# Nanobody substitutions against an Rpn family protein

The surface this nanobody covers is a mostly helical patch near the target's C-terminus, where leucines and a valine lie among polar side chains, including a lysine, an aspartate and a histidine. The target is an Rpn family recombination-promoting nuclease/putative transposase from a Deltaproteobacteria bacterium.

Target sequence: MSMPELKDAKDALEDLSAKDEAREIARLREKARLDMDSIMANAKKEGRAEGLAEGEAKGRAEGEAKGRAEQSLLLLKKLLSDAVTSALSNAHLAELTGLTEAEVARERAERSK

Starting nanobody: EVQLVESGGGLVRAGGSLRLSCAASLRTSSGVTEVTGWFRQDPGKEREFVAAIITSSGATSYPDSVKGRFTISKDNARNAVYLQMNNLKPEDTAVYYCAVNLIRRGLGGVNTYWGQGTQVTVSS

Modelled complex:
């Protein structure tokens, strides 16, 4: 097997891994969307007439913030498992993910347990 | 599909300099952040991080072992990343690999592509 053939096989495997990761992100986004719908429906069932609008706005805002935090943490975990991006500083990882440097440092420490 | 071509390795005496290049054929679009890194490895040992650059911002990162001696940079016109290695030491002897990671906004994917490696040998 020649060097070009080995490189072609490696490139193909990396492309398949990228497609699997894209499918996983899409799956997580669909789950977050479905969870948000459930939260809103439950809030409506439990609300009183005058408190309902406030409860729905608060529930939607909290669900959206939780979803963004979950996506940022998922991205950070992927960056920390990759040989290239795991070498970046906590400041650069924070910039790429939208997390704070403290959140990045906490996740990096958790992985070394 | 990303193809990486490394060059610039060779034999040099301690204290000398080499410049490695990593030329990439990238089909990048908006929403993709590119991180390029250099790594080195001796047979039977773990790969060691040497330098990284976020090519959109120019931000760089180096371990203490090469800080002040090695510089990573990007030439956007040639779509190439360089590693300038100065004041080389025998312990810098290794196969040097470039790698590119593409981070897709919105999809969250992380793709890494590796070059074939180029030998750097530093004699005392």
């Amino acid at each position: 097997m020649s060097m070009p053939e080995l490189k072609d096989a490696k490139d193909a495997l990396e492309d398949l891994s990228a497609k699997d990761e894209a499918r996983e992100i899409a799956r997580l986004r669909e789950k977050a969307r479905l969870d948000m719908d459930s939260i809103m429906a439950n809030a409506k069932k439990e609300g009183r007439a005058e408190g309902l609008a406030e409860g729905e706005a608060k529930g939607r805002a909290e669900g959206e913030a939780k979803g963004r935090a979950e996506q940022s943490l998922l991205l950070l975990k992927k960056l920390l498992s990759d040989a290239v991006t795991s070498a970046l500083s906590n400041a650069h990882l924070a910039e790429l993910t939208g997390l704070t440097e403290a959140e990045v440092a906490r996740e990096r420490a958790e992985r070394s347990k | 599909e990303v193809q990486l071509v490394e060059s610039g390795g060779g034999l040099v005496r301690a204290g000398g300099s080499l410049r490695l290049s990593c030329a990439a054929s990238l089909r990048t679009s908006s929403g993709v952040t590119e991180v390029t890194g250099w790594f080195r490895q001796d047979p039977g040992k773990e790969r060691e991080f040497v330098a990284a650059i976020i090519t959109s911002s120019g931000a760089t990162s180096y371990p203490d072992s090469v800080k002040g001696r090695f510089t990573i940079s990007k030439d956007n016109a040639r779509n190439a990343v360089y590693l300038q290695m100065n004041n080389l030491k025998p312990e810098d002897t290794a196969v040097y690999y470039c790698a590119v990671n593409l981070i897709r906004r919105g999809l969250g994917g992380v793709n890494t592509y590796w070059g074939q490696g180029t030998q750097v040998t530093v004699s005392s």

Residues are numbered sequentially along each chain, not by an antibody scheme. All structures and effects on binding are computed rather than measured. Each variant is compared with the template, meaning the best design so far, and its substitutions carry forward only if it outperforms that template.

## N101L

Binder Asn101, in CDR3, hydrogen-bonds to target Asp82 and lies against Val84 and Thr85. With leucine here, the variant underperforms in silico and has no reliable pose. Leucine is similar in size but its side chain cannot hydrogen-bond, so the likely cost is leaving the aspartate without this partner.

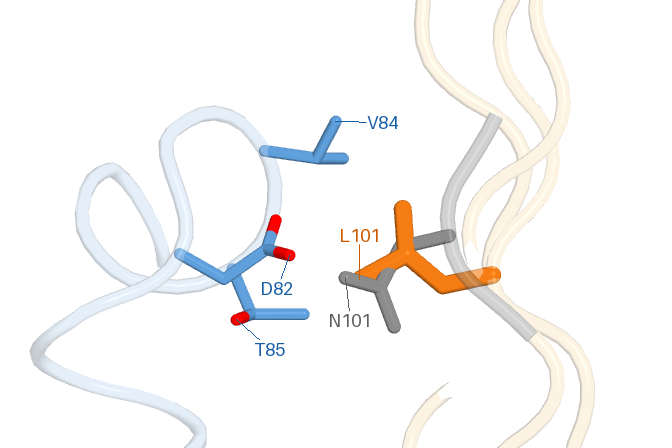
N101L, with the old side chain in gray, the new one in orange, and target Asp82, Val84 and Thr85 in blue. Each close-up shows one of several predicted models, with close polar atoms joined by dashes; some don't hold up in repeat predictions, and the text doesn't count them.

## V35G, T60A and N101G

Binder Val35, in CDR1, contacts target Val84, Thr85 and Leu88. Binder Thr60 grazes target His92, and binder Asn101 bonds to target Asp82. Shrinking all three makes the design underperform by a wide margin in silico, with no dependable placement. The two glycines plausibly hollow out the interface, though the individual effects cannot be separated.

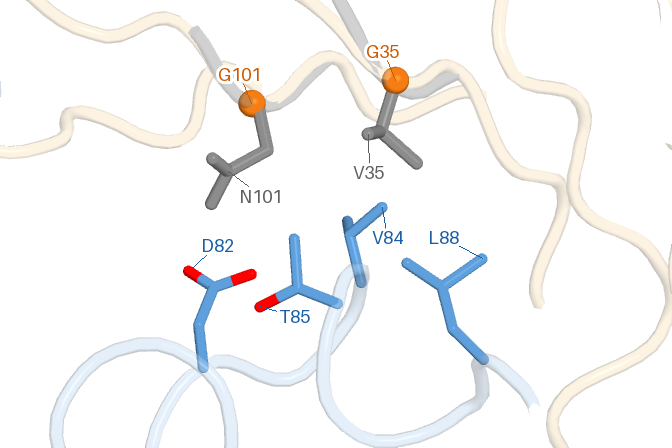
V35G and N101G laid onto the template's pose, with target Asp82, Val84, Thr85 and Leu88.

## I103V

Ile103 in the binder's CDR3 rests against target Leu79 and Leu96. The valine variant is level with the template in silico. The pose shifts, and valine meets target Leu75 and Leu79, so in this setting one leucine contact may substitute for another.

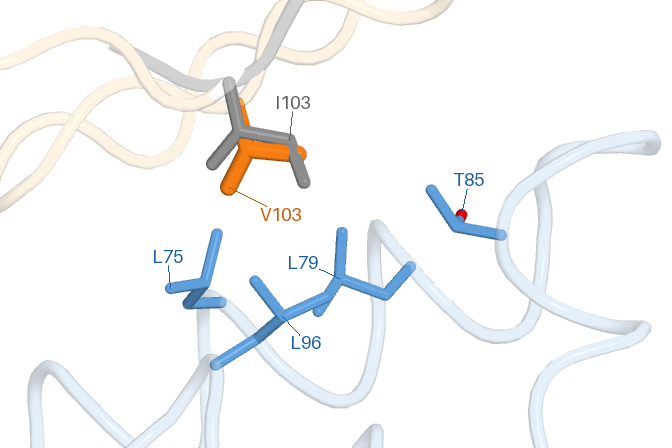
I103V with target Leu75, Leu79, Thr85 and Leu96.

## G37A, A59Q and Y113F

Binder Ala59, in CDR2, sits against target His92, while binder Gly37 and Tyr113 only brush target Val84 and Glu14, respectively. The combination underperforms in silico, and its docking is uncertain. Crowding by the larger residues at 37 or 59 is one possible cause.

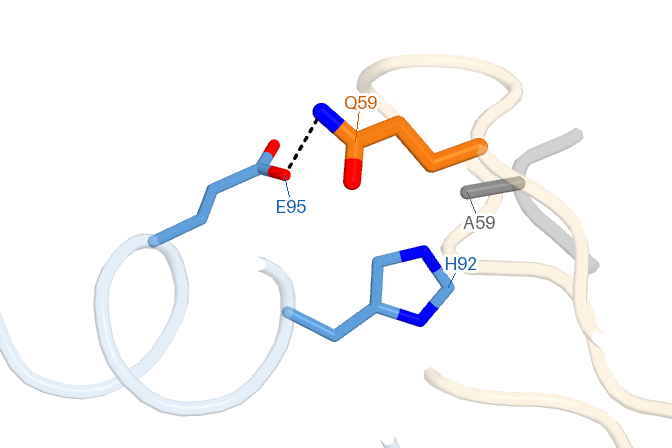
A59Q with target His92 and Glu95.

## S61T

Binder Ser61, in CDR2, lightly touches target Ala87, Leu88 and Ser89. Threonine outperforms it in silico, and S61T enters the template.

In a shifted pose, Thr61 contacts target Leu88 and hydrogen-bonds to His92, while binder Val110 loses contact with target Asp82. Threonine keeps serine's hydroxyl and adds a methyl group. That branch probably supplies some nonpolar surface and helps orient the hydroxyl toward the histidine.

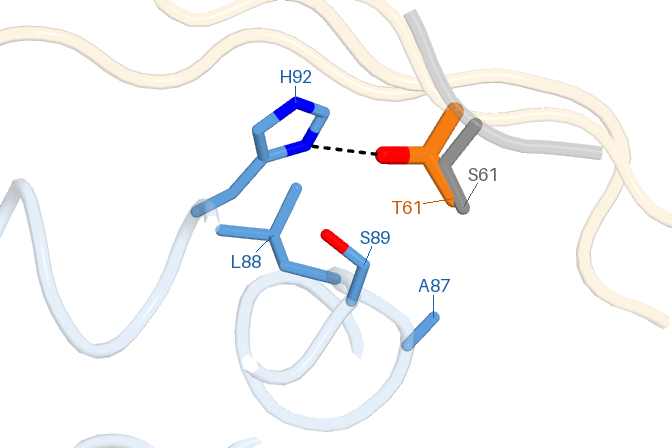
S61T with target Ala87, Leu88, Ser89 and His92.

## I54M

Also in CDR2, binder Ile54 fits against target Leu88, His92 and Leu96. Methionine underperforms in silico, leaving no trustworthy pose to inspect. Both residues are hydrophobic, which suggests that a compact, branched shape suits this spot better than a long, flexible one.

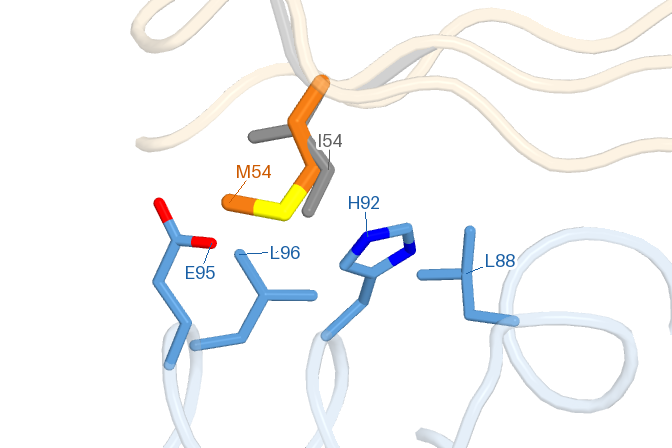
I54M laid onto the template's pose, with target Leu88, His92, Glu95 and Leu96.

## I54Q, I103L and T112K

Binder Ile54 and Ile103 share target Leu96, with Ile103 now reaching Leu75 as well as Leu79. Binder Thr112 hydrogen-bonds to target Asp82. In silico, this variant underperforms heavily and cannot be placed with confidence. Glutamine brings a polar group to a leucine-rich patch, and lysine may be too long to replace threonine despite its complementary charge, but no single substitution can be blamed.

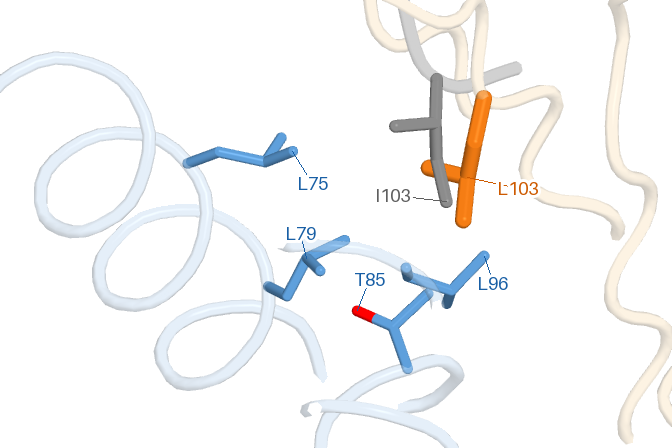
I103L with target Leu75, Leu79, Thr85 and Leu96.

## G37P

Gly37 in the binder's CDR1 makes only marginal contact with target Val84. Proline here greatly underperforms in silico, and no convincing complex emerges. So slight a contact does not explain the loss. Proline restricts the backbone and removes its amide hydrogen, so it may disturb the nanobody's own structure.

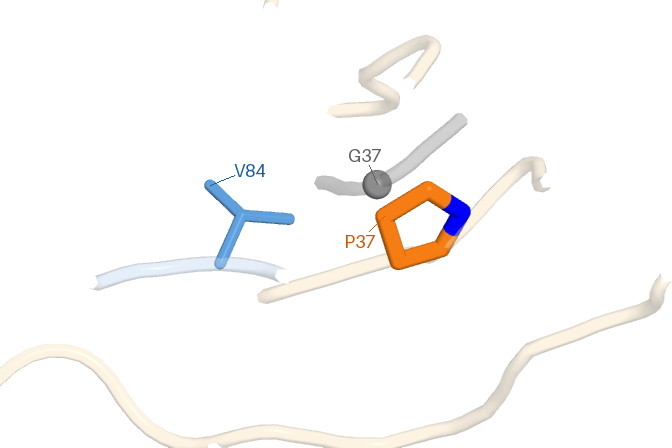
G37P with target Val84.

## G37D and G106S

Binder Gly37 and Gly106 skim target Val84 and Gln71, respectively. The double substitution underperforms severely in silico, with the pose unresolved. A carboxylate beside the target's valine could be costly, although G106S may contribute. All three variants that replace Gly37 fare worse, consistent with little room for a side chain there.

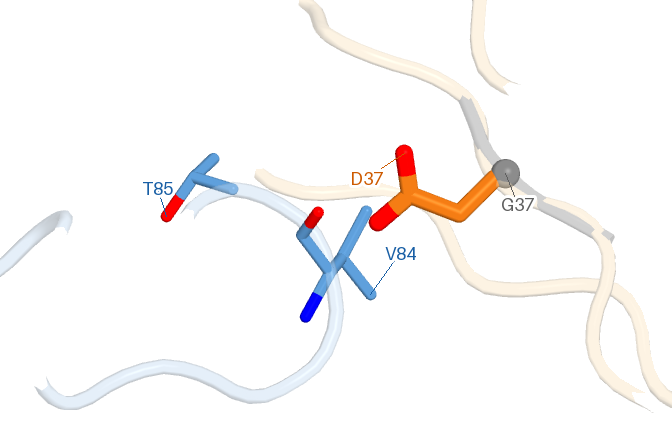
G37D laid onto the template's pose, with target Val84 and Thr85.

## L107I

Binder Leu107, in CDR3, is just within reach of target Leu74 and Lys78. Swapping it for its isomer makes no appreciable difference in silico. Isoleucine only grazes Lys78, so the position is probably too peripheral for branching to matter.

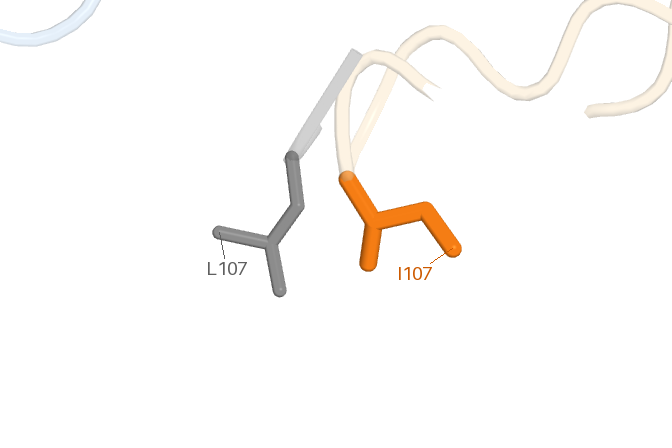
L107I, with no target residue close enough to be drawn.

## G108V, G109S and V110T

In CDR3, binder Gly108 makes a backbone hydrogen bond to target Lys78, and binder Gly109 brushes the same lysine. Binder Val110 contacts target Lys78 and Leu79. The variant outperforms the template in silico, and all three substitutions carry forward.

Val108 keeps the backbone bond and adds contacts with target Gln71, Leu74 and Leu75. Ser109 makes only faint contact, and Thr110 stays on target Leu79. Elsewhere, binder Thr61 loses its packing against target Leu88. Covering more of the helix with valine is an attractive explanation, but replacing two glycines may also stiffen the loop, and no substitution is tested alone.

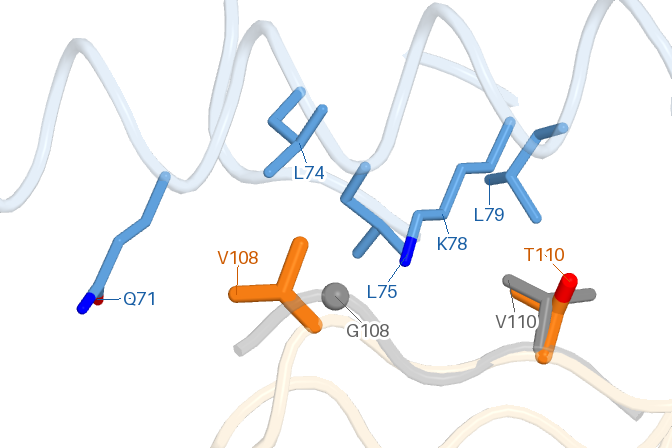
G108V and V110T with target Gln71, Leu74, Leu75, Lys78 and Leu79.

## R105N

Binder Arg105, in CDR3, lies along target Leu75 and hydrogen-bonds to the backbone of Thr97. Asparagine underperforms in silico. It makes no persistent target contact, and binder Thr110 loses target Leu79 while binder Val108 gains packing against target Lys78. The cost may come from this rearrangement of the loop rather than from losing arginine's own contacts.

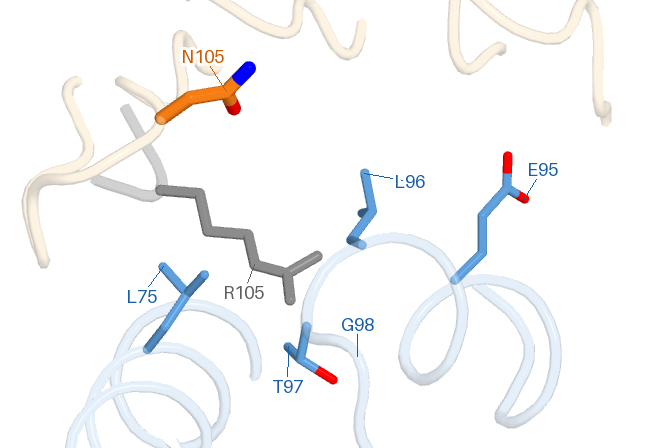
R105N with target Leu75, Glu95, Leu96, Thr97 and Gly98.

## T112S

Thr112 in the binder's CDR3 both hydrogen-bonds to target Asp82 and presses against it. Serine performs comparably in silico, so threonine stays. The hydrogen bond survives without the packing, suggesting that the hydroxyl matters more than the methyl.

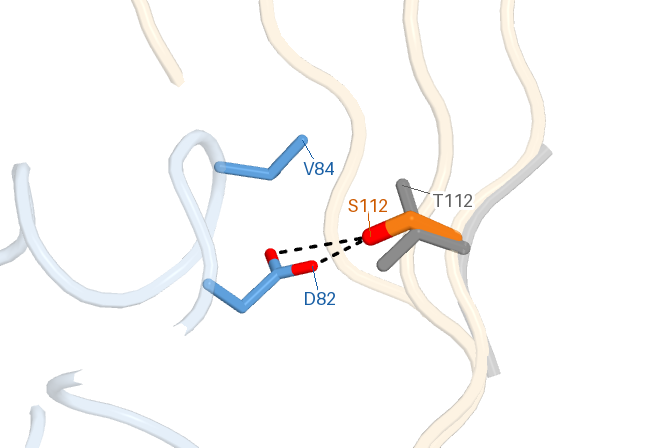
T112S with target Asp82 and Val84.

## T61I and I103L

Binder Thr61 bonds to target His92, and binder Ile103 sits among target Leu75, Leu79 and Leu96. Together, these substitutions underperform by a large margin in silico.

Ile61 contacts target Leu88 but cannot make the histidine bond, while Leu103 retains the same leucine partners. The pose shifts: binder Thr33 gains target Leu96, but binder Ile54, Val108 and Thr110 lose target Leu96, Leu75 and Leu79, respectively. Either the missing hydroxyl or leucine's different shape could be moving the binder out of register.

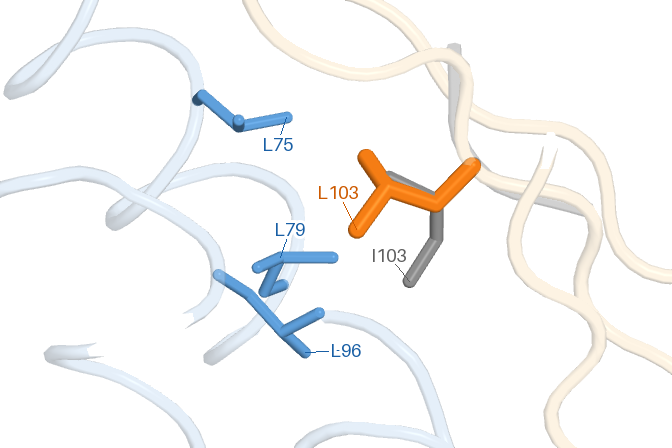
I103L with target Leu75, Leu79 and Leu96, the old binder laid onto the new pose.

## S57I and N111Q

Binder Ser57, in CDR2, has a glancing contact with target Glu95, and binder Asn111, in CDR3, has no consistent partner on the target. The pair outperforms the template in silico, and both are kept. Ile57 still only grazes Glu95 and Gln111 finds no lasting partner, so the contacts do not explain the gain.

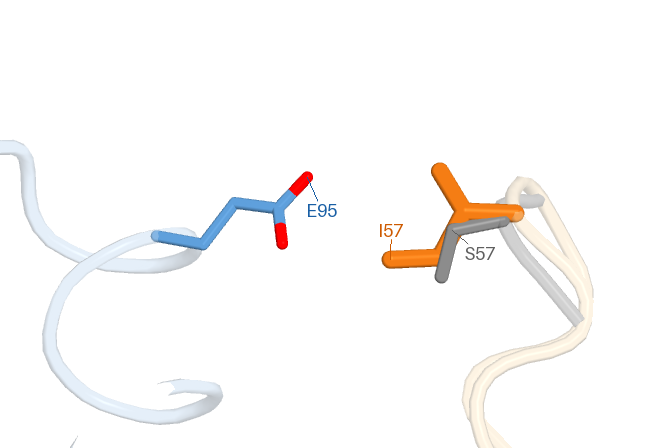
S57I with target Glu95.

## I103V on the current template

Binder Ile103 contacts target Leu75, Leu79 and Leu96 when it is again shortened to valine. This time the variant underperforms in silico. Valine keeps Leu75 and Leu79 but loses Leu96, which binder Thr33 now touches.

In the starting design, this substitution traded one leucine for another. Here isoleucine already reaches all of them, so valine seems to offer no such trade. A substitution's effect can depend on its template.

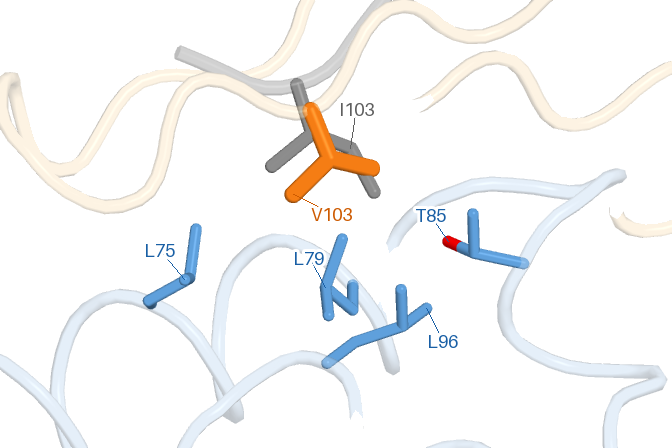
I103V with target Leu75, Leu79, Thr85 and Leu96.

## I57P and T112I

Binder Ile57 lies at the edge of target Glu95, and binder Thr112 bonds to target Asp82. The variant underperforms in silico. Pro57 has no stable target contact, and Ile112 merely brushes target Ala83 and Val84.

Binder Thr110 picks up a bond to target Asp82, and binder Asn101 adds packing there and a bond to the backbone of target Thr85. However, binder Ile54 loses target Leu96, and binder Val108 loses its backbone bond to target Lys78. Removal of the hydroxyl at 112 is a plausible cause, given that serine is tolerated, but proline may also distort CDR2.

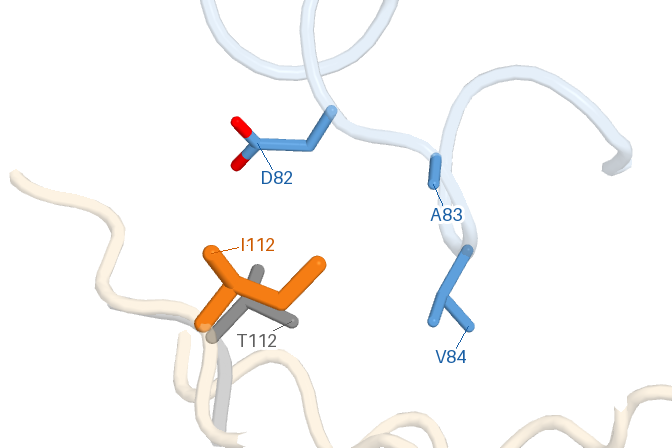
T112I with target Asp82, Ala83 and Val84.

## R105A

Alanine removes most of binder Arg105, which contacts target Leu75 and the backbone of Thr97. In silico, the result is essentially unchanged, and arginine remains in the template. Ala105 scarcely reaches Leu75, so arginine's contacts appear dispensable. The earlier loss with asparagine therefore more likely reflects something about asparagine itself, though the two templates differ.

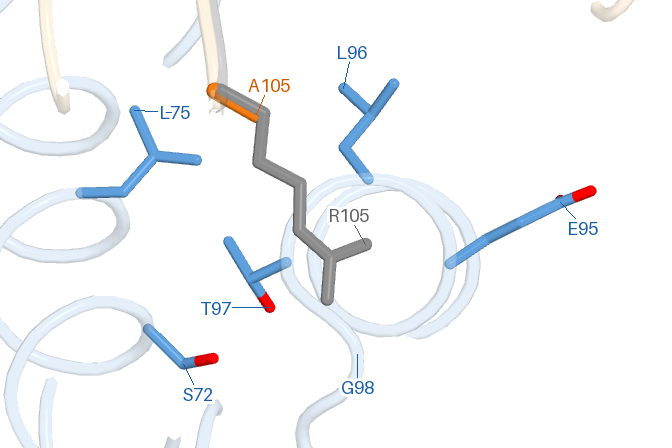
R105A with target Ser72, Leu75, Glu95, Leu96, Thr97 and Gly98.

## The final design

The best design carries S57I, S61T, G108V, G109S, V110T and N111Q. It far outperforms the starting nanobody in silico, and its interface is predicted with moderate confidence.

Final sequence: EVQLVESGGGLVRAGGSLRLSCAASLRTSSGVTEVTGWFRQDPGKEREFVAAIITSIGATTYPDSVKGRFTISKDNARNAVYLQMNNLKPEDTAVYYCAVNLIRRGLVSTQTYWGQGTQVTVSS

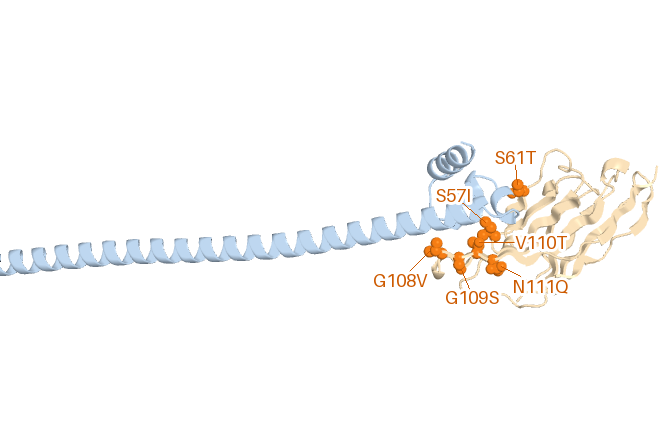
The final complex, with the target in pale blue, the binder in pale orange, and side chains that differ from the start as orange spheres.

## What this target wants from a binder

The predictions favor branched hydrophobic side chains over the target's nonpolar surface. Binder Val35 covers target Val84 and Leu88, binder Ile54 spans target Leu88, His92 and Leu96, and binder Ile103 meets target Leu75, Leu79 and Leu96. Binder Val108, introduced with Ser109 and Thr110, extends the coverage to target Gln71 and Leu74. The binder's framework aromatics Phe39, Phe49 and Trp114 lie over target Ala83, Val84 and Ala87, though no variant tests them.

Short hydrogen-bonding side chains are favored opposite the polar residues. Target Asp82 pairs with binder Asn101 and a threonine or serine at 112, and target His92 pairs with binder Thr61. Binder Ile57 and Gln111 are favored as a pair for reasons that remain unclear, while positions 105 and 107 tolerate alanine and isoleucine, respectively.

For predicted binding, avoid replacing binder Gly37, putting methionine at 54 or asparagine at 105, and shortening Ile103 once it spans its leucine cluster. Be wary, too, of nonpolar replacements at 61, 101 and 112, although only the one at 101 is tested alone. Even on this leucine-rich surface, the modelled interface fares best when hydrophobic coverage grows with those hydrogen bonds intact.